The target is a PilZ domain-containing protein from Hyphomicrobiales, possibly a single domain of it.

Target sequence (residues cited without a prefix): MRRLKEGRVFFLDGKTVITCKVRDVSATGARLRVGESFLIPLNFLVTIPGEMDQRPAERVWVRGDEVGIRFKI

Starting antibody Fv (heavy chain H: and light chain L:, each numbered sequentially): VH: QVQLVQSGAEVKKPGASVKVSCKASGYNFTYYFIHWVRQAPGQGLEWIGKILTFALFKHFNQKFEDRATLTVDRSTSTVYMELSSLRSEDTAVYYCAKFRSPYFSYWGQGTTVTVSS VL: DIQMTQSPSSLSASVGDRVTITCRTSGNDNEGFAWYQQKPGKAPKLLIYNAKNLADAVPSRFSGSGSGTDYTLTISSLQPEDFATYYCQHGDNFTITFGGGTKVEIK

In silico complex, binder last:
């Protein structure tokens, strides 16, 4: 049985945090499910479940309540 | 291999400032946080703050917000932590560290800062 | 801010004993949870990440467990080289908090 794991989007203002669900994580990107997808900024920090640090990422596409992101690497 | 090399020990008087460097190598410095952690003699670990070069993003433990400054020199892959208005209780070993999930945590060798009158 | 309660603050045990160290956190957490070992004069060394995963080259006698607010580090059979201080670590939003530490002394 597979569970959808919770992630967080951290805005570069150092204050704003949005909870999301993390779907398709790869070495270069992920798909997030977010209730208010239009609020996700172009550049942000994201935590992937089980990681100790925040990763810089960018928004690539938005489709309904889903957001495609790419990690800075 | 990932390596963090810190500047040497410092002795300061109360009211002065100290600037500790942390030179990073072995990875893409721009996209990973450098954290600063200190440890007073006989005490536990205390997180000071972090810097991400990519966006010049900085965040501090509220305790240090007024006195700590983090800067970066991209050309040398070096982060600097400056602590001003030093007090005797700032005597500690100061570490820089790279936290990268899920596998590795890398720490500098530590820099002893002694504040004495 | 996250409150971290690490217990005990110190303990003495014999070689071969099972040792258990606990941390309790006030925060909600999906940022991962870590355990570190520190020997005198050295920087901390990562033992456990993501609450239960051994870091590279860490002996299998170390294990971690827990989720949510309660976390445990276990040393199944204490060895002489395990004399050290142990710290938990938890992240919350933009900050990191360490536990107060547990000094393990071998009798």

Every structure and binding outcome here comes from prediction, and nothing has been measured.

The first mutant combines H:Lys50 to Phe, H:Ser101 to Pro and L:Asn93 to Ile. Its predicted recognition of the target is far poorer, with no reliable binding pose. In the starting design, H:Lys50 hydrogen-bonds to the target's Gln54, H:Ser101 to the backbone of Met52, and L:Asn93 to Arg8. None of the new side chains can form such bonds, a plausible cause, though no single change can be blamed. The starting design remains the incumbent.

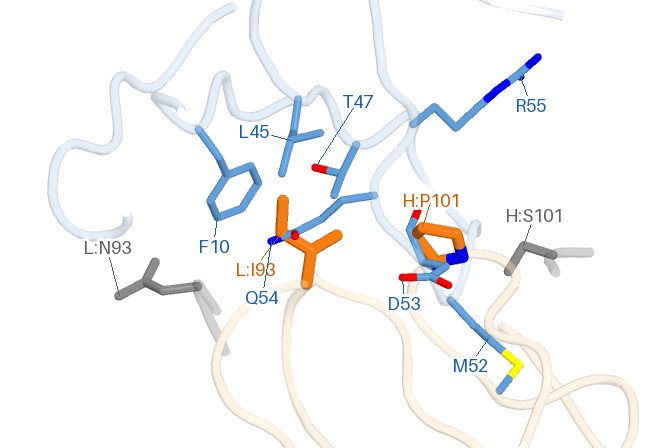
L:Asn93 to Ile and H:Ser101 to Pro, overlaid on the earlier pose near Phe10, Met52 and Gln54, with old side chains gray, new ones orange and target residues blue. Throughout, dashed lines are the polar contacts of just the one model drawn; the description keeps to bonds found in a majority of the models.

Predicted affinity after H:Lys50 to Leu and H:Arg100 to Asn is sharply reduced, and the model cannot place the binder with confidence. Asn removes a positive charge from beside Arg55, which ought to help, but Leu forfeits the hydrogen bond to Gln54. Both mutants with a hydrophobic residue at H:50 fare badly, hinting that this CDR-H2 position needs polarity.

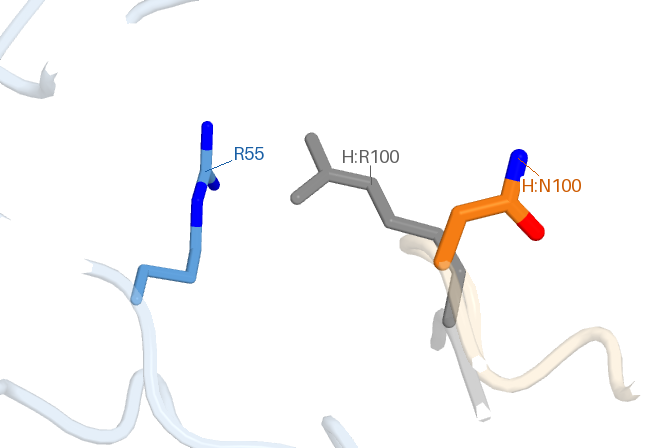
H:Arg100 to Asn, overlaid on the earlier pose beside Arg55.

In the model, H:Asn28 to Trp renders the binder much less sticky toward the target. This CDR-H1 Asn only grazes Ile73, and the mutant has no dependable pose. The bulky indole may not fit at the rim, but so slight a contact explains little.

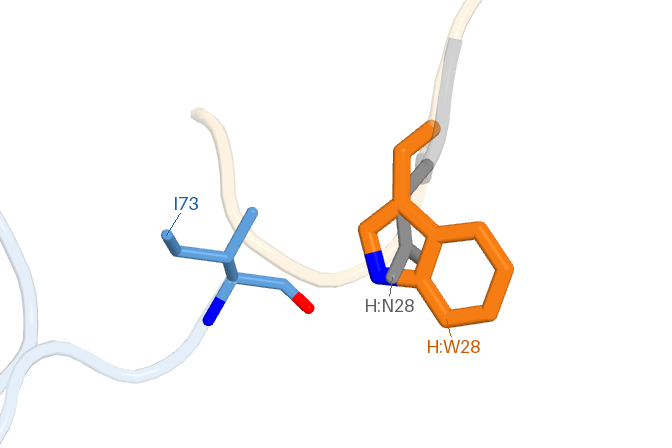
H:Asn28 to Trp beside Ile73.

With H:Phe54 to Glu, H:Phe57 to Leu and L:Gly32 to Asn, predicted recognition is far poorer and no convincing complex forms. H:Phe54 had rested on Asn43, Pro56 and Lys72, and H:Phe57 on Leu12, Gly14 and Leu45, while L:Gly32 only brushed Glu51. Adding charge and removing aromatic surface over a largely nonpolar patch could be costly, although the changes are not tested separately.

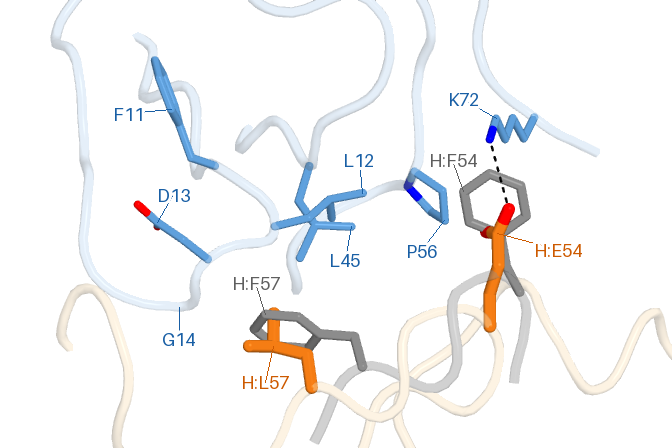
H:Phe54 to Glu and H:Phe57 to Leu near Leu12, Leu45, Pro56 and Lys72.

Computed affinity after H:His35 to Tyr falls steeply, and the pose becomes uncertain. This CDR-H1 histidine hydrogen-bonds to Asp53. Tyr can also donate a hydrogen bond, but its longer reach probably misplaces the donor or crowds the aspartate.

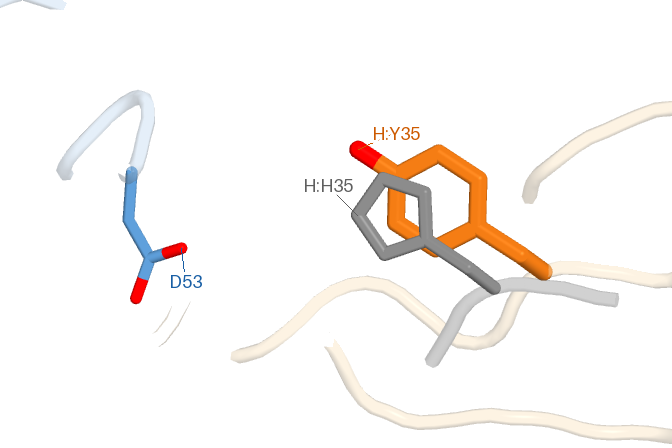
H:His35 to Tyr beside Asp53.

H:Phe33 to Trp makes the binder much stickier in the prediction, and this mutant becomes the incumbent. Phe lay against Leu45, whereas Trp lies on Asp53 and Gln54 and hydrogen-bonds to the Gln54 backbone, using a ring NH that Phe lacks.

The pose shifts as well. H:Lys50 forms a salt bridge with Asp53, H:Leu52 takes over Leu45, and H:Asn28 settles against Ile73. Meanwhile L:Ala34 loses its packing on Met52, and L:Asn93 leaves Phe10 and Val17. A firmer hold on the target loop around Asp53 appears to outweigh these losses.

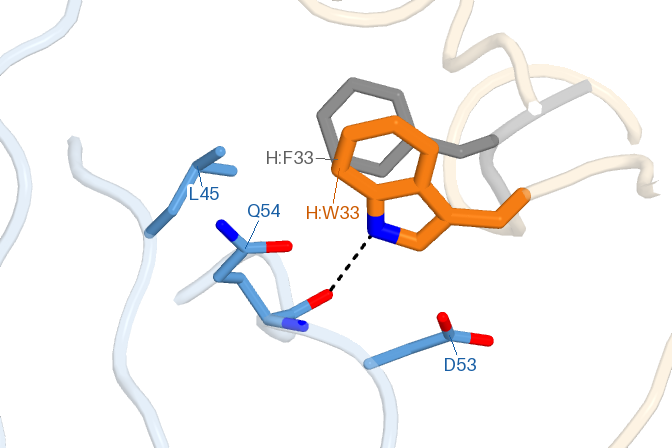
H:Phe33 to Trp with Leu45, Asp53 and Gln54.

In the H:Arg100 to Lys mutant, predicted recognition is far poorer, with no trustworthy pose. This CDR-H3 Arg has no persistent target contact in the incumbent and Lys preserves its charge, so the contacts leave the result unexplained.

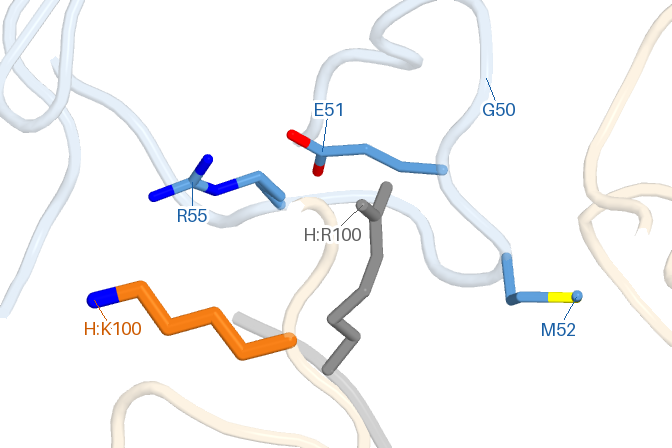
H:Arg100 to Lys near Glu51, Met52 and Arg55.

Modelled affinity after H:Tyr31 to Trp and H:Phe57 to Ala is greatly reduced, and the binder finds no clear placement. H:Tyr31 had covered Pro56, Lys72 and Ile73, and H:Phe57 had covered Leu45. Trp may be too broad for the former site, or Ala too short for the latter.

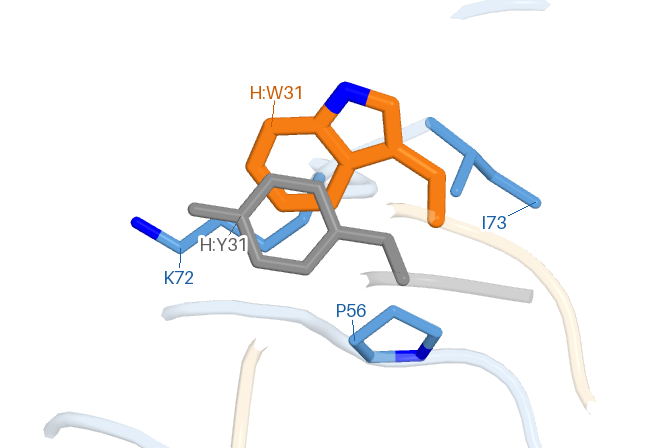
H:Tyr31 to Trp with Pro56, Lys72 and Ile73.

Together, H:Phe54 to Leu and L:Glu31 to Asp render the binder stickier in the model, giving a new incumbent. Phe reached Leu12, Leu45, Pro56 and Lys72, while Leu keeps only Pro56, and H:Asn28 slips off Ile73. Either acid at L:31 merely skims Gly50. The thinner contacts do not explain the gain, and neither change can be credited alone, but H:54 apparently needs no aromatic ring.

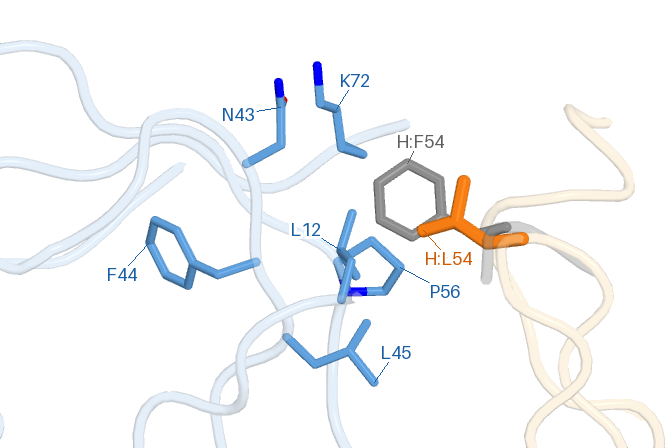
H:Phe54 to Leu with Leu12, Leu45, Pro56 and Lys72.

For the mutant carrying H:Tyr32 to Lys, H:Leu52 to Ser and L:Phe94 to Thr, predicted recognition is far poorer. H:Lys32 gains a hydrogen bond to the Ile73 backbone, and H:Ser101 now meets Met52. However, H:Ser52 abandons Leu45, and L:Thr94 gives up Phe10 to graze Gln54. H:Tyr31 also loses Ile73, H:Leu54 loses Pro56, and L:Asn93 loses its backbone bond with Met52. The small polar replacements probably surrender more packing than the new contacts repay.

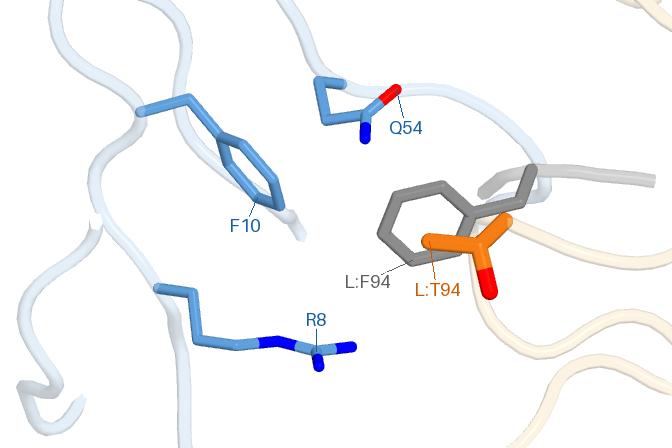
L:Phe94 to Thr with Arg8, Phe10 and Gln54.

Predicted affinity after H:Ser101 to Pro is essentially unchanged, so the incumbent stands. Ser only brushes Arg55, whereas Pro rests on Glu51 and H:Tyr31 loses Pro56. The exchange seems even, and CDR-H3 tolerates proline in this pose.

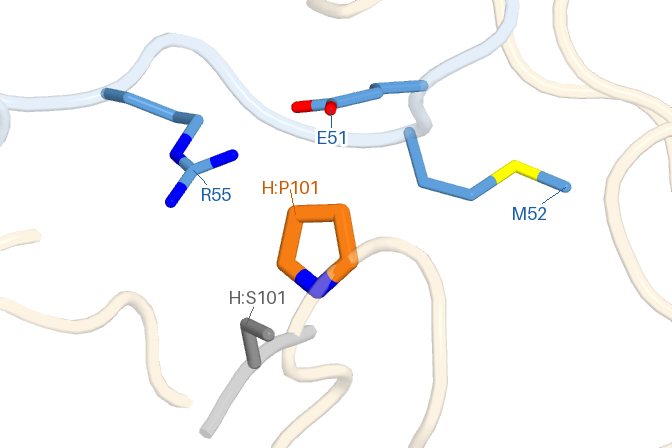
H:Ser101 to Pro near Glu51, Met52 and Arg55, with the old binder overlaid on the new pose.

H:Tyr31 to Val leaves the binder much less sticky in the model. Val retains Pro56 but loses Lys72 and Ile73, and H:Leu54 comes off Pro56. The short, branched side chain seems unable to span the surface that the ring covered.

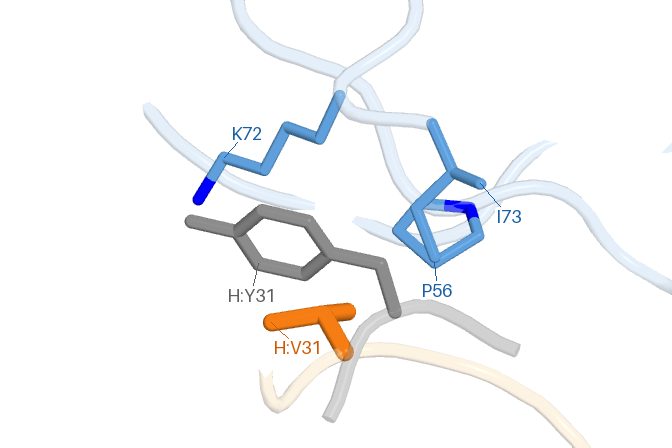
H:Tyr31 to Val with Pro56, Lys72 and Ile73.

In the H:Phe104 to Leu mutant, computed recognition is poorer. Neither residue makes lasting contact with the target, yet L:Ile96 loses its packing on Met52. The effect is presumably indirect, with Phe perhaps supporting the heavy and light chain junction that receives the methionine.

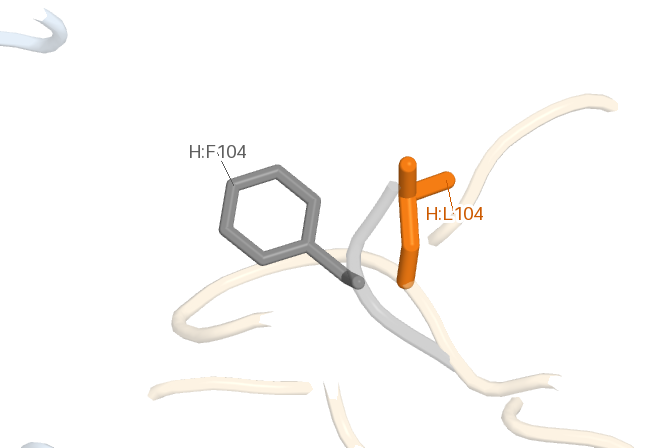
H:Phe104 to Leu, with no target residue near enough to be drawn.

Expected affinity after L:Asn30 to Asp is reduced. This CDR-L1 residue keeps its backbone bond with Gly50, gains a salt bridge with Lys5 and packs against Lys5 and Pro49. H:Tyr32 also gains Ile73, and L:Phe94 gains Thr47. What disappears is the hydrogen bond to the Glu6 backbone. Asp lacks the amide donor of Asn, and that bond may be worth more than the new salt bridge.

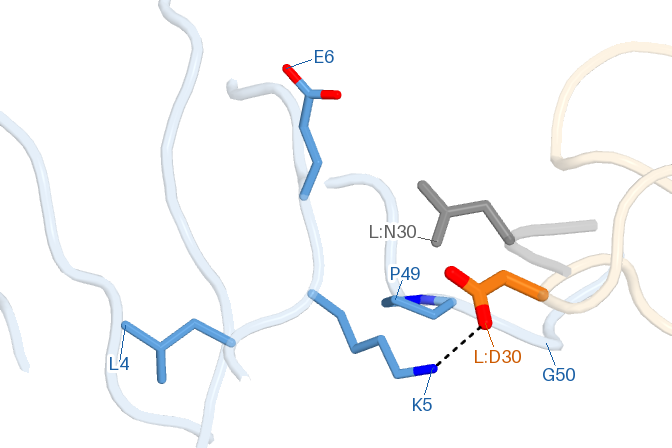
L:Asn30 to Asp with Lys5, Glu6, Pro49 and Gly50.

In the prediction, H:Tyr31 to Leu makes the binder less sticky, though the loss is milder than with Val. Leu holds Pro56 and Ile73 but misses Lys72, and H:Tyr32 moves onto Ile73. The order of Tyr, then Leu, then Val suggests that reach across this patch matters, up to the size of Tyr.

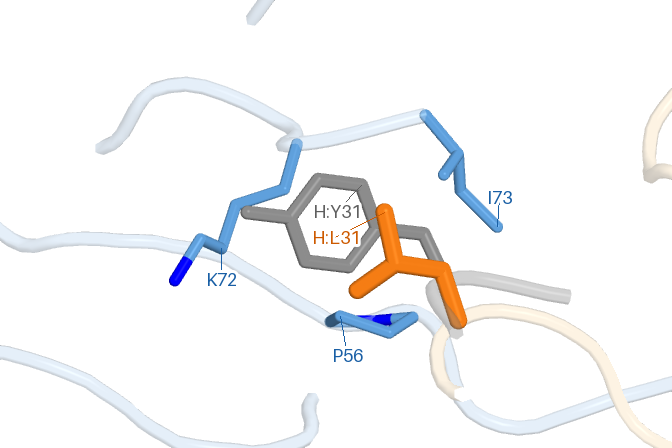
H:Tyr31 to Leu with Pro56, Lys72 and Ile73.

With H:Arg100 to Ser, H:Ser101 to Pro and H:Tyr103 to Gly, predicted recognition is better, and the mutant takes over as incumbent. In the preceding incumbent H:Arg100 presses against the like-charged Arg55, whereas Ser just touches Asp53. H:Pro101 grazes Arg55, neither residue at H:103 holds a target contact, and H:Tyr32 gains Ile73.

Relief of repulsion is a plausible contributor, since the proline alone made little difference. It remains unproven, because Gly103 may reshape the loop and the earlier Asn100 mutant also removed the charge, yet fared badly alongside H:Lys50 to Leu.

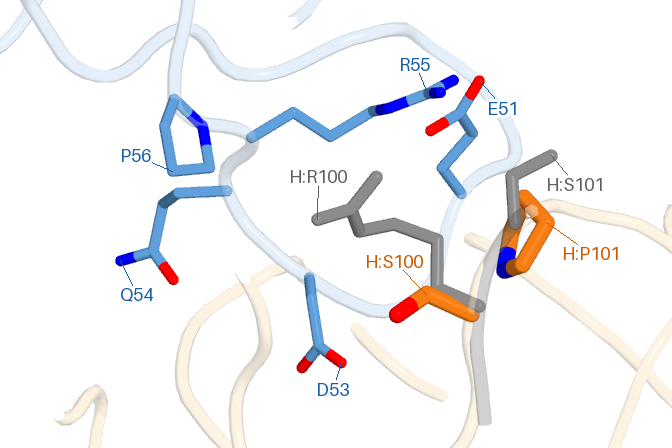
H:Arg100 to Ser and H:Ser101 to Pro near Glu51, Asp53 and Arg55.

Modelled affinity after H:Leu52 to Phe, L:Ala34 to Asn and L:Phe94 to Leu is reduced. H:Phe52 keeps Leu45 but loses Pro56, and L:Leu94 keeps Phe10 and Gln54 but loses Arg8. L:Asn34 packs against Met52, while in CDR-H3 H:Pro101 gains Arg55 and Ile73 as H:Pro102 leaves Glu51. The original Leu and Phe may fit their sites better, though their effects cannot be separated.

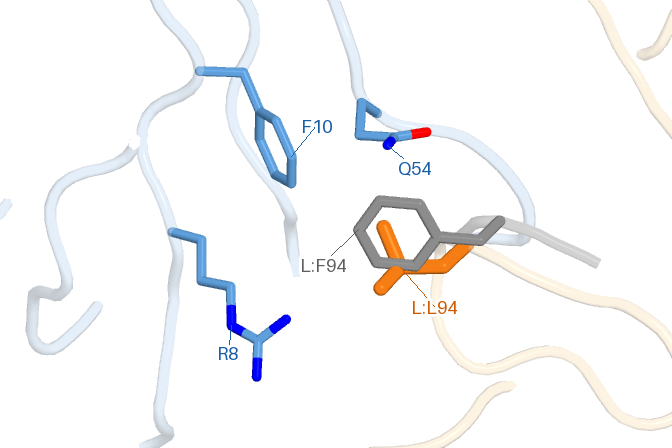
L:Phe94 to Leu with Arg8, Phe10 and Gln54.

H:Ala55 to Tyr renders the binder stickier in the model and is kept. Ala makes no lasting contact, while the Tyr ring reaches Leu12 and Leu45, probably covering hydrophobic surface that Ala left open. H:Leu54 gains Lys72 and L:Asn93 gains a hydrogen bond to the Gln54 backbone, though H:Phe57 loses Gly14.

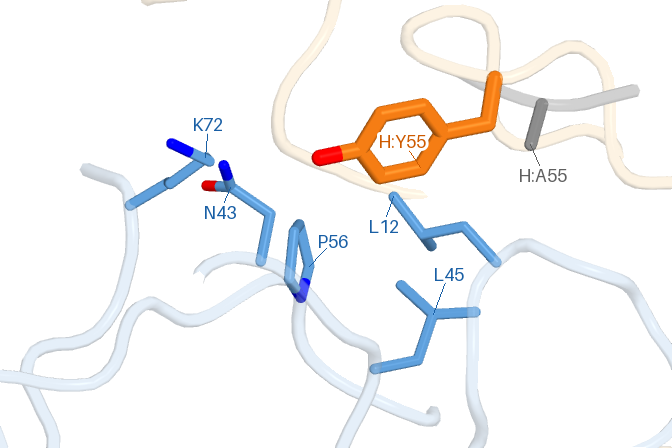
H:Ala55 to Tyr with Leu12, Leu45 and Pro56.

This last incumbent is the best design overall, with a confidently modelled interface and far better predicted binding than the start. It carries H:Phe33 to Trp, H:Phe54 to Leu, H:Ala55 to Tyr, H:Arg100 to Ser, H:Ser101 to Pro, H:Tyr103 to Gly and L:Glu31 to Asp.

Final sequence: VH: QVQLVQSGAEVKKPGASVKVSCKASGYNFTYYWIHWVRQAPGQGLEWIGKILTLYLFKHFNQKFEDRATLTVDRSTSTVYMELSSLRSEDTAVYYCAKFSPPGFSYWGQGTTVTVSS VL: DIQMTQSPSSLSASVGDRVTITCRTSGNDNDGFAWYQQKPGKAPKLLIYNAKNLADAVPSRFSGSGSGTDYTLTISSLQPEDFATYYCQHGDNFTITFGGGTKVEIK

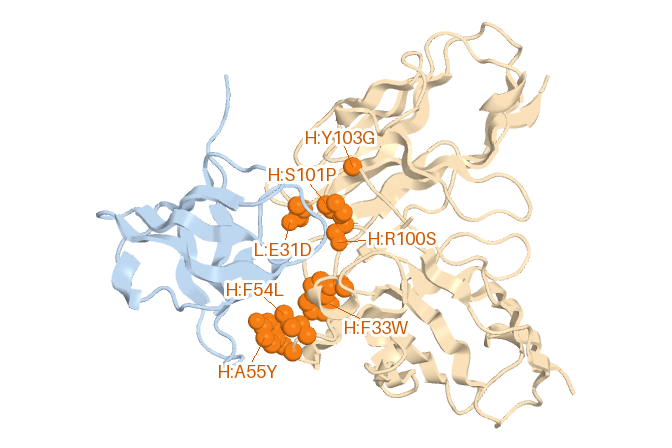
The final complex, with the target pale blue, the binder pale orange and side chains that differ from the start as orange spheres.

The predictions favor a binder that grips the target loop from Gly50 to Gln54 with well-placed polar groups. H:Trp33 supplies a broad ring and a donor for the Gln54 backbone, while H:His35 and positively charged H:Lys50 engage Asp53. L:Asn93 bonds along the loop's backbone, and neutral L:Asn30 ties Gly50 to Glu6. Met52 sits against H:Phe99, L:Gln89 and L:Ile96, with H:Phe104 apparently helping indirectly.

Around that loop, the models favor hydrophobic cover of the right size: H:Leu52, H:Tyr55 and H:Phe57 over the Leu12 and Leu45 patch, H:Leu54 on Pro56 and Lys72, H:Tyr31 on Lys72 and Ile73, and L:Phe94 on Phe10. A small, neutral H:100 near Arg55 looks useful, though it is supported only in combination.

The predictions argue against shortening H:Tyr31 or H:Phe104, putting bulky rings at H:28 or H:35, or placing Lys at H:100 or Asp at L:30. More tentatively, they disfavor making H:50 hydrophobic or replacing the nonpolar contacts with small or charged side chains.